The target is a DUF4376 domain-containing protein from Bacteroidota, possibly a single domain of the full protein.

Target sequence: MAENYIQYADGYQKDNIVEQDIAKAISDIQFMDDEHGAFWVSVITDDENVIEVNKDLSLSVIFEEQETKYQAGDWKEVAELYKLLLLEKFDEIALRIN

Starting nanobody (VHH): QVQLQESGGGLVQAGGSLRLSCAASGSNFDLMRFGWYRQAPGKQRELLASIGPDGSTNYADSVKDRFTISRDNAKNTVYLQINSLKPEDTAVYYCNSREYIHGLGLQKYWGQGTQVTVSS

Predicted complex (target, then binder):
Amino acid sequence: MAENYIQYADGYQKDNIVEQDIAKAISDIQFMDDEHGAFWVSVITDDENVIEVNKDLSLSVIFEEQETKYQAGDWKEVAELYKLLLLEKFDEIALRIN
Amino acid sequence: QVQLQESGGGLVQAGGSLRLSCAASGSNFDLMRFGWYRQAPGKQRELLASIGPDGSTNYADSVKDRFTISRDNAKNTVYLQINSLKPEDTAVYYCNSREYIHGLGLQKYWGQGTQVTVSS
Repeated sequence: MAENYIQYADGYQKDNIVEQDIAKAISDIQFMDDEHGAFWVSVITDDENVIEVNKDLSLSVIFEEQETKYQAGDWKEVAELYKLLLLEKFDEIALRIN
Repeated sequence: QVQLQESGGGLVQAGGSLRLSCAASGSNFDLMRFGWYRQAPGKQRELLASIGPDGSTNYADSVKDRFTISRDNAKNTVYLQINSLKPEDTAVYYCNSREYIHGLGLQKYWGQGTQVTVSS
């Protein structure tokens, strides 16, 4: 039942996304300048759960209003973290990025 | 900056209906995301329904057959239609708006709430 959406730094957004939307966003930001080469995905339960990623693989993860910075090793890891986010597996994400 | 004001609450008999309104000011309404929450005495605030800029909606399972969220961009107003009311729906109902701002993080805005009381 949780609402989800993606938003790009350039302002584009889409509701009710799936894994293919994540793959497209990863590809899309490679062609953007550094200022616009980012997107974030939100999954909304009683709280809003956000992962933002930049082209340099840096992540900002916001769960329960607590921000964790994380440096992913590659885009495969990024895609896996977003898959867990869409599945609402917030505790698994927290364990991986600690 | 963003201000939200709820209205439309009141006393209603079980089985009745109410339409709650949330008037928004201080930002670009068409781009905002809104939610309706409620909080009954002694309970935590719970999300009931949400609506995005494109009109996409989501509902809590407990209310999705009885409650409908909608928006009127011309009036800068979000609505919650609450039907088939039960005494268990007695609560303060809150309008909320939220946005993630790149560089600033998650921002949330709340109204002051409107009381709904359902008598048996």

Numbering runs sequentially along each chain, with no antibody scheme. The target site is mostly strand, with the nonpolar side chains of Y5, W40, I44, V50 and I62 among the acids E3, D15, E48, E52 and E65. The binder's R33 in CDR1 and its CDR2 face the target's E3 to D15 stretch, while CDR3 covers the rest. All structures and binding changes here come from computational modelling, not measurement. The starting nanobody is the first baseline, and all mutations are in the binder.

G52T+D54G+E99Q is predicted to leave binding to the target about unchanged. In CDR2, G54 removes an acid lying close to target D15, and T52 only grazes target E3 and D15. Position 99 in CDR3 has no steady contact either way. Binder R98 loses its salt bridge to target E48 and binder N58 leaves target E3, which may cancel any relief of charge repulsion.

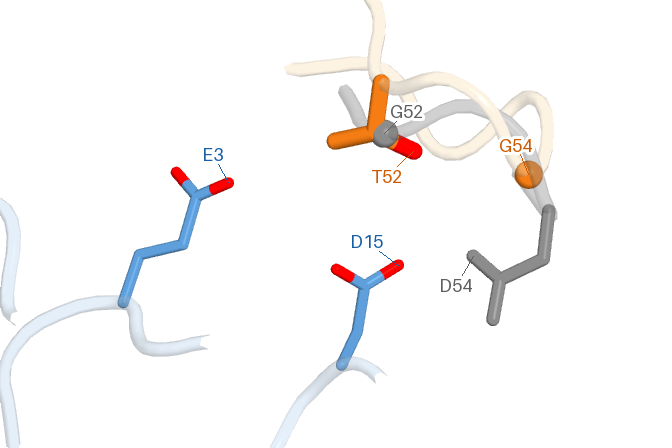
G52T and D54G near target E3 and D15, with old side chains gray, new ones orange and target residues blue. In every panel, a dashed line is a polar contact in that particular model; some don't hold up in repeat predictions, and the text doesn't count them.

For the P53I variant, the modelled interface binds much as before. The CDR2 proline only brushes target Q13, whereas I53 hydrogen-bonds through its backbone to target D15. Other hydrogen bonds appear, but binder R33 loses its salt bridge to target E3, so this looks like an even trade.

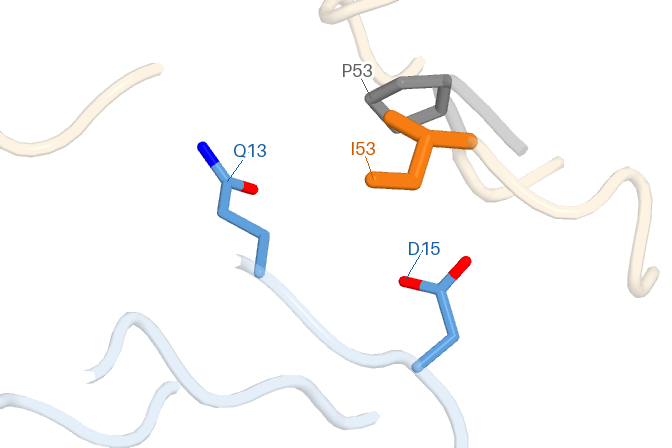
P53I with target Q13 and D15.

The R33K+N58Q substitutions reduce predicted affinity. Binder R33 pairs with target E3 and D15, rests on Y5 and hydrogen-bonds to Q13, while binder N58 lies against target E3. Lysine may be unable to span the same partners, but the candidate has no reliable pose, and neither mutation is isolated.

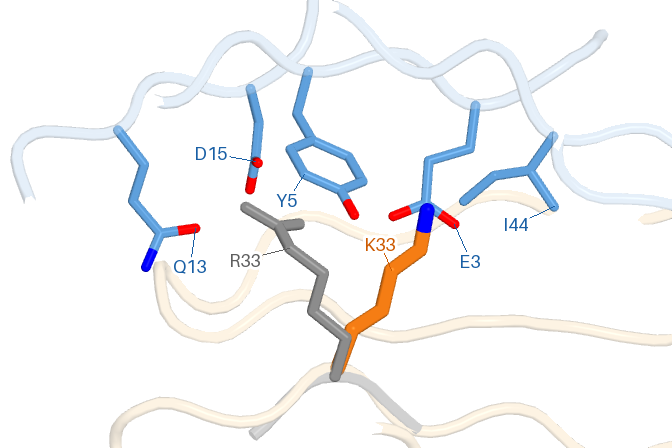
R33K laid onto the baseline pose, with target E3, Y5, Q13, D15 and I44.

For predicted binding, D54S is essentially inconsequential. Serine turns the like-charge encounter with target D15 into a hydrogen bond. That is sensible chemistry, yet the repulsion is apparently not the main limitation.

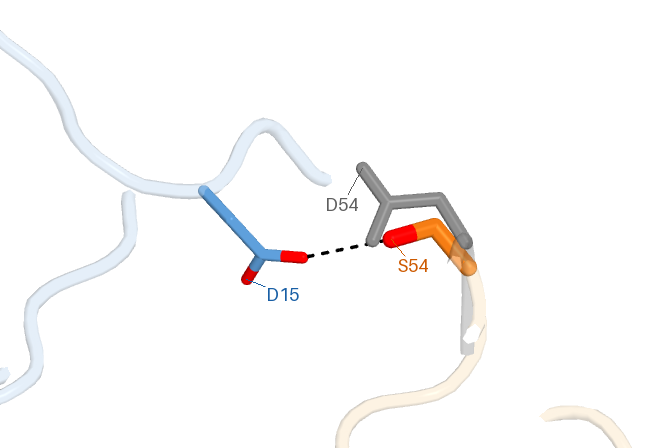
D54S with target D15.

R33S+D54G greatly strengthens predicted binding. S33 gives up the arginine's salt bridges, stays against target Y5 and hydrogen-bonds to target Y5 and E48. G54 bonds through its backbone to target D15. Binder D30 and L31 gain backbone hydrogen bonds to target Q13 and Q7 respectively, and binder P53 settles on target Y5. Smaller side chains plausibly let both loops sit closer, though the credit belongs to the pair. This becomes the baseline.

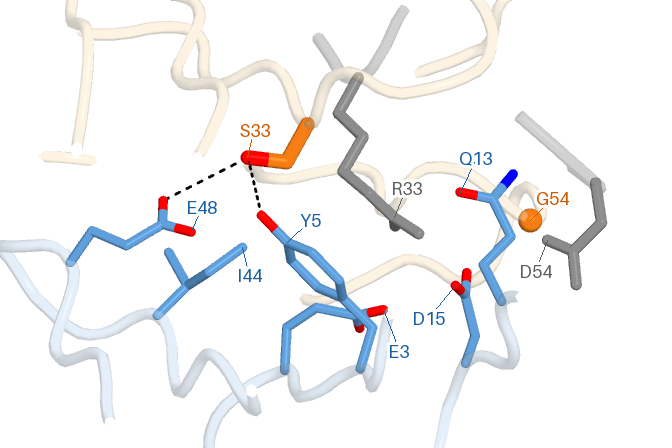
R33S and D54G with target E3, Y5, Q13, D15, I44 and E48.

For the S56K+L106V variant, the interface is predicted to bind far worse. The pose changes, and K56 in CDR2 pairs with target D10 in place of the serine's hydrogen bonds to E3 and D15. The shorter V106 in CDR3 keeps target E48 and V50 but no longer reaches I62. One new salt bridge seems poor compensation for the former fit.

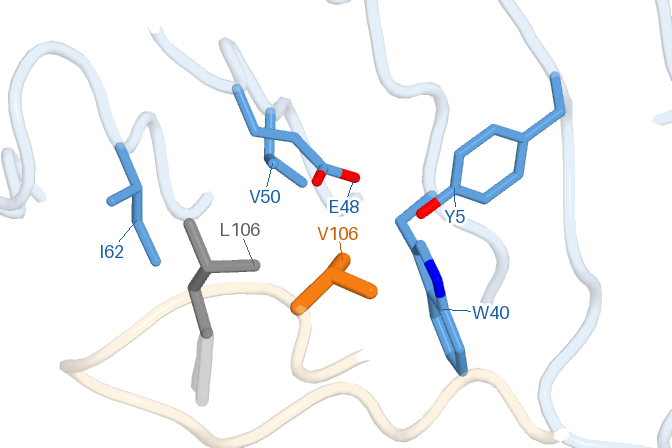
L106V with target Y5, W40, E48, V50 and I62.

The S56R+Y100F substitutions sharply reduce predicted affinity, and no dependable pose emerges. In the baseline, binder Y100 in CDR3 lies across target W40, V50, E52 and I62 and hydrogen-bonds to E52. Phenylalanine lacks the hydroxyl, and arginine may be too long for the serine's place by target D15. Either could be responsible.

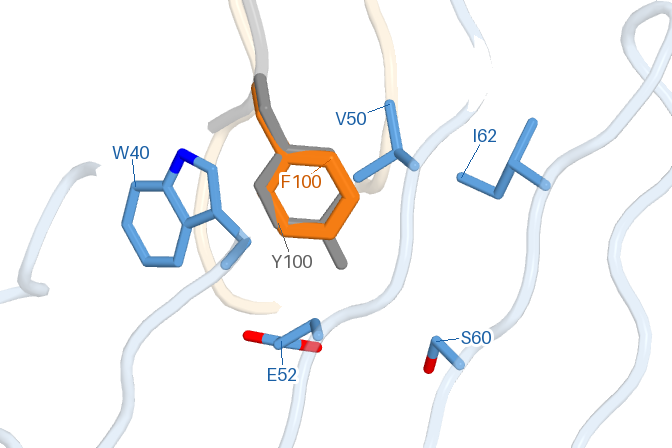
Y100F with target W40, V50, E52, S60 and I62.

For modelled binding, S33R+G54S+E99R is very harmful. R33 recovers its salt bridges to target E3 and D15, S54 hardly meets D15, and R99 finds no steady partner. The contacts gained earlier by binder D30, L31 and P53 all vanish. This supports the idea that arginine at 33 holds the loops off the target, although it is not tested alone.

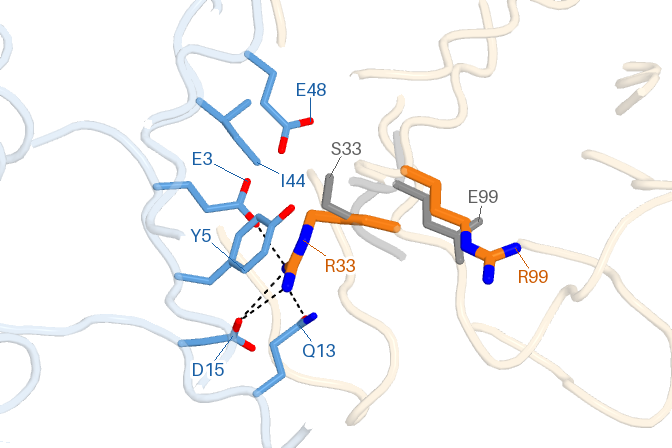
S33R and E99R with target E3, Y5, Q13, D15, I44 and E48.

L106R greatly weakens predicted binding. The leucine nestles against target E48, V50 and I62, whereas the arginine, in a shifted pose, meets target Q13 and forms a salt bridge with D15. Binder L31 loses target Q7, and binder S33 loses target Y5. Even on this acidic target, position 106 appears to need a hydrophobic side chain.

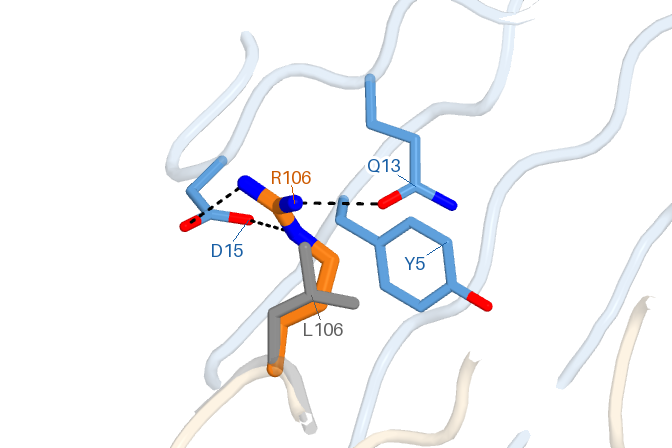
L106R with target Y5, Q13 and D15, the old binder laid onto the new pose.

For the G55F variant, the computed interface binds worse. The glycine's backbone hydrogen bond to target D15 is lost, and the ring offers little contact in return, although binder P53 now touches target Q13. This CDR2 turn may depend on glycine's conformational freedom.

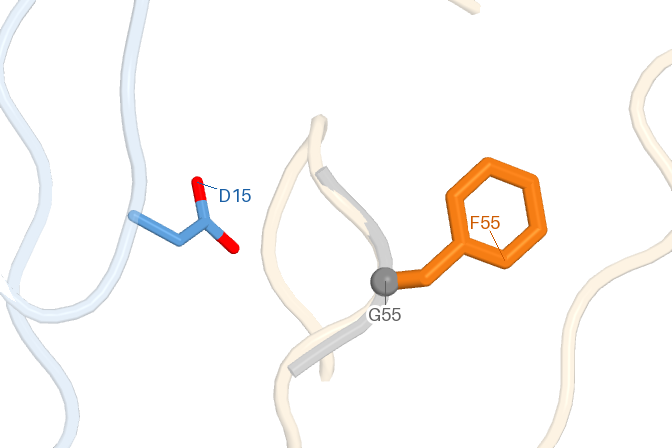
G55F with target D15.

The E99Q substitution enhances predicted affinity. Neither side chain has a steady target contact, so contacts do not explain the gain. Removing a negative charge near an acidic target may help, although the same mutation brought no net gain alongside G52T+D54G. The baseline is now R33S+D54G+E99Q.

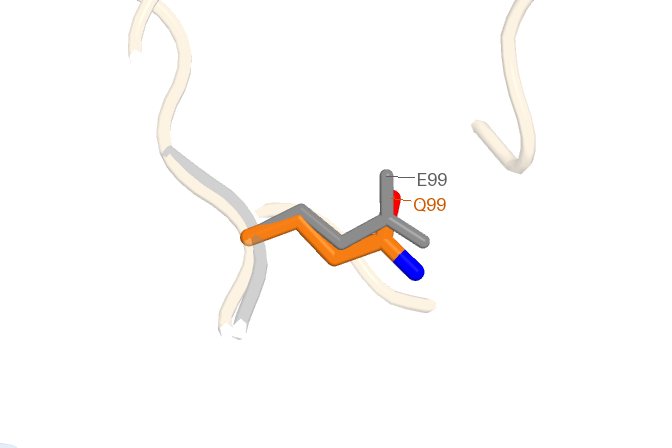
E99Q, with no target residue close enough to be drawn.

For predicted binding, P53M is strongly detrimental. The proline rests on target Y5, and with methionine the complex cannot be placed with confidence. A flexible chain may replace neither the ring's compact fit nor its restraint on CDR2.

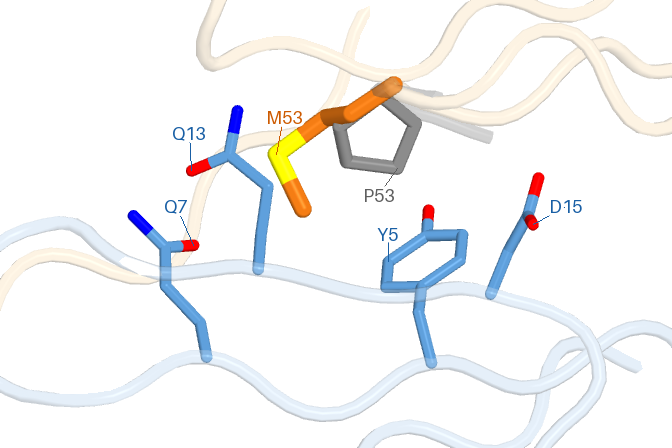
P53M with target Y5, Q7, Q13 and D15.

P53D greatly weakens predicted binding, again without a reliable pose. It exchanges a nonpolar ring on target Y5 for an acid near target D15. Proline seems to matter once it sits on Y5, which it did not when P53I was tolerated.

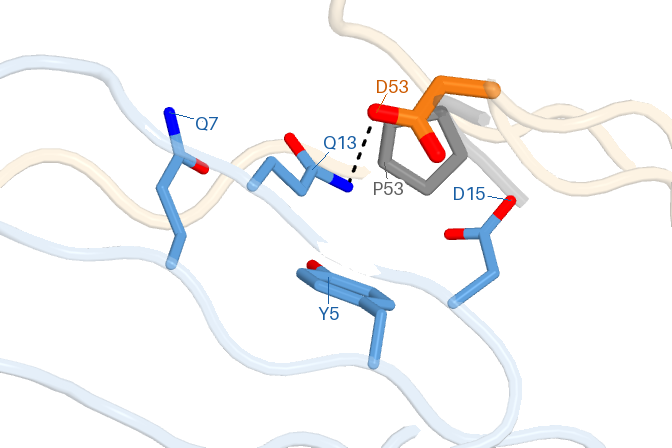
P53D with target Y5, Q7, Q13 and D15.

For the S33G+S50P variant, the interface is expected to bind far worse, and its pose is uncertain. G33 lacks the side chain that meets target Y5 and E48. P50 removes a hydroxyl bonded to target E3 and may distort the strand at the base of CDR2. The two effects cannot be separated.

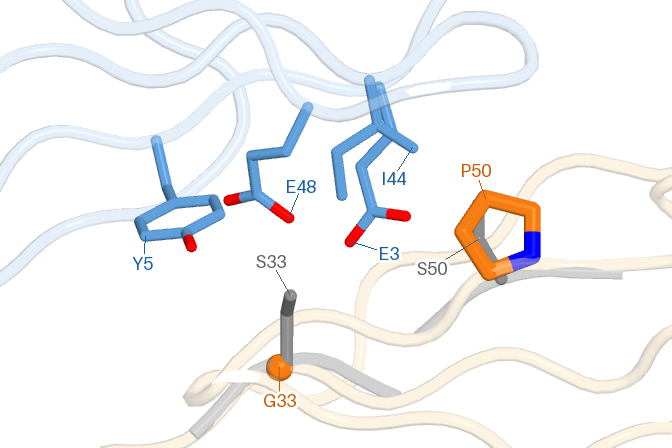
S33G and S50P laid onto the baseline pose, with target E3, Y5, I44 and E48.

The L31S+S56N+Y100F substitutions markedly reduce predicted affinity. S31 keeps the backbone bond to target Q7. N56 lies against target E3 and D15 but hydrogen-bonds to N16 instead of D15. F100 retains the tyrosine's packing without its bond to target E52, and binder S50, G55 and N58 also lose hydrogen bonds. The missing hydroxyl is a suspect, since both Y100F candidates fare badly, but it is never removed alone.

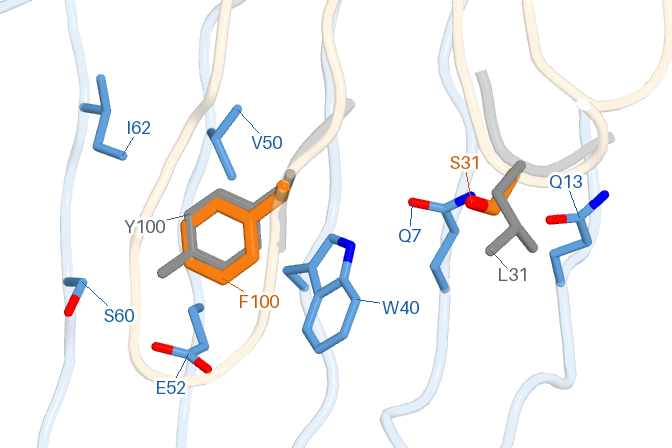
Y100F and L31S with target Q7, Q13, W40, V50, E52, S60 and I62.

For computed binding, S33F+S50R+I51V is very harmful. F33 covers target E3, Y5 and I44 but loses the bond to E48, and R50 forms a salt bridge with target E3. Backbone bonds from binder positions 51 and 52 to target E3 disappear, as do the contacts of binder D30 with target Q13 and binder P53 with target Y5. Added bulk probably pries the loops away.

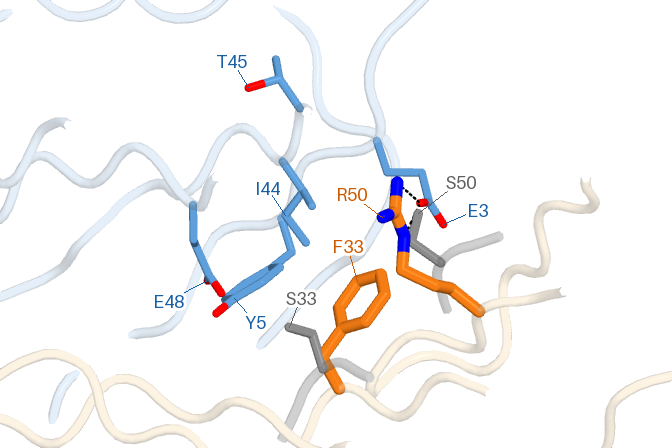
S33F and S50R with target E3, Y5, I44, T45 and E48.

D30S+G54L+S56N strengthens predicted binding. S30 keeps the backbone bond to target Q13 while shedding an acid. L54 trades a backbone bond for packing along target Q13, K14 and D15, and N56 hydrogen-bonds to target E3 while staying against D15. Binder S50, G52 and G55 lose hydrogen bonds, so broader packing and less negative charge may outweigh them. No single mutation can take the credit, and all three enter the baseline.

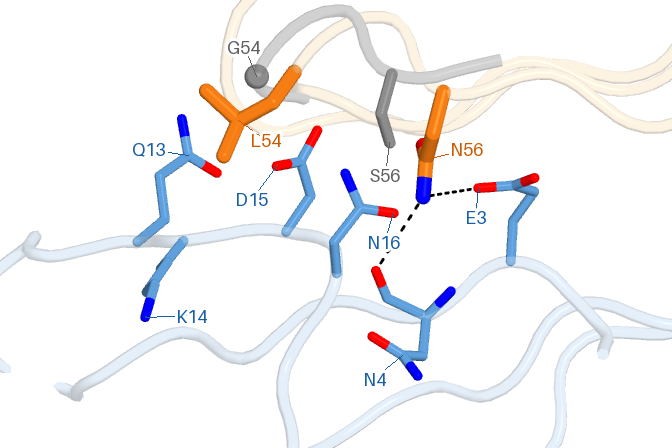
S56N and G54L with target E3, N4, Q13, K14, D15 and N16.

The best design overall is D30S+R33S+D54L+S56N+E99Q relative to the start. It has a confidently modelled interface and is predicted to bind far better than the starting nanobody.

Final sequence: QVQLQESGGGLVQAGGSLRLSCAASGSNFSLMSFGWYRQAPGKQRELLASIGPLGNTNYADSVKDRFTISRDNAKNTVYLQINSLKPEDTAVYYCNSRQYIHGLGLQKYWGQGTQVTVSS

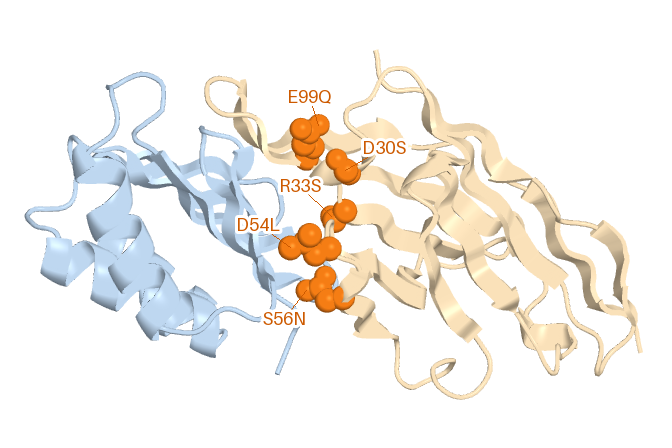
The final complex, with the target pale blue, the binder pale orange and side chains that differ from the start as orange spheres.

The predictions favor a binder whose CDR1 and CDR2 lie close against the target. That means a small polar serine at 33 by target Y5 and E48, proline at 53 on target Y5, and backbone bonds from binder 30 and 31 to target Q13 and Q7. Facing target D15, they favor an uncharged residue at 54, leucine in the best design, glycine at 55, and serine or asparagine at 56.

In CDR3, the favored designs keep Y100 and L106 on the target's hydrophobic W40, V50 and I62 patch. Binder Y100 and H102 hydrogen-bond to target E52, R98 pairs with target E48, and K108 pairs with target D47 and E65. Neutral glutamine is preferred to glutamate at 99.

The predictions disfavor bulk at 33 or 55, replacing P53 once it meets target Y5, and charge at 106. They also advise against adding basic residues simply because the target is acidic: every candidate that introduces arginine or lysine is predicted to bind worse, even when it gains a salt bridge.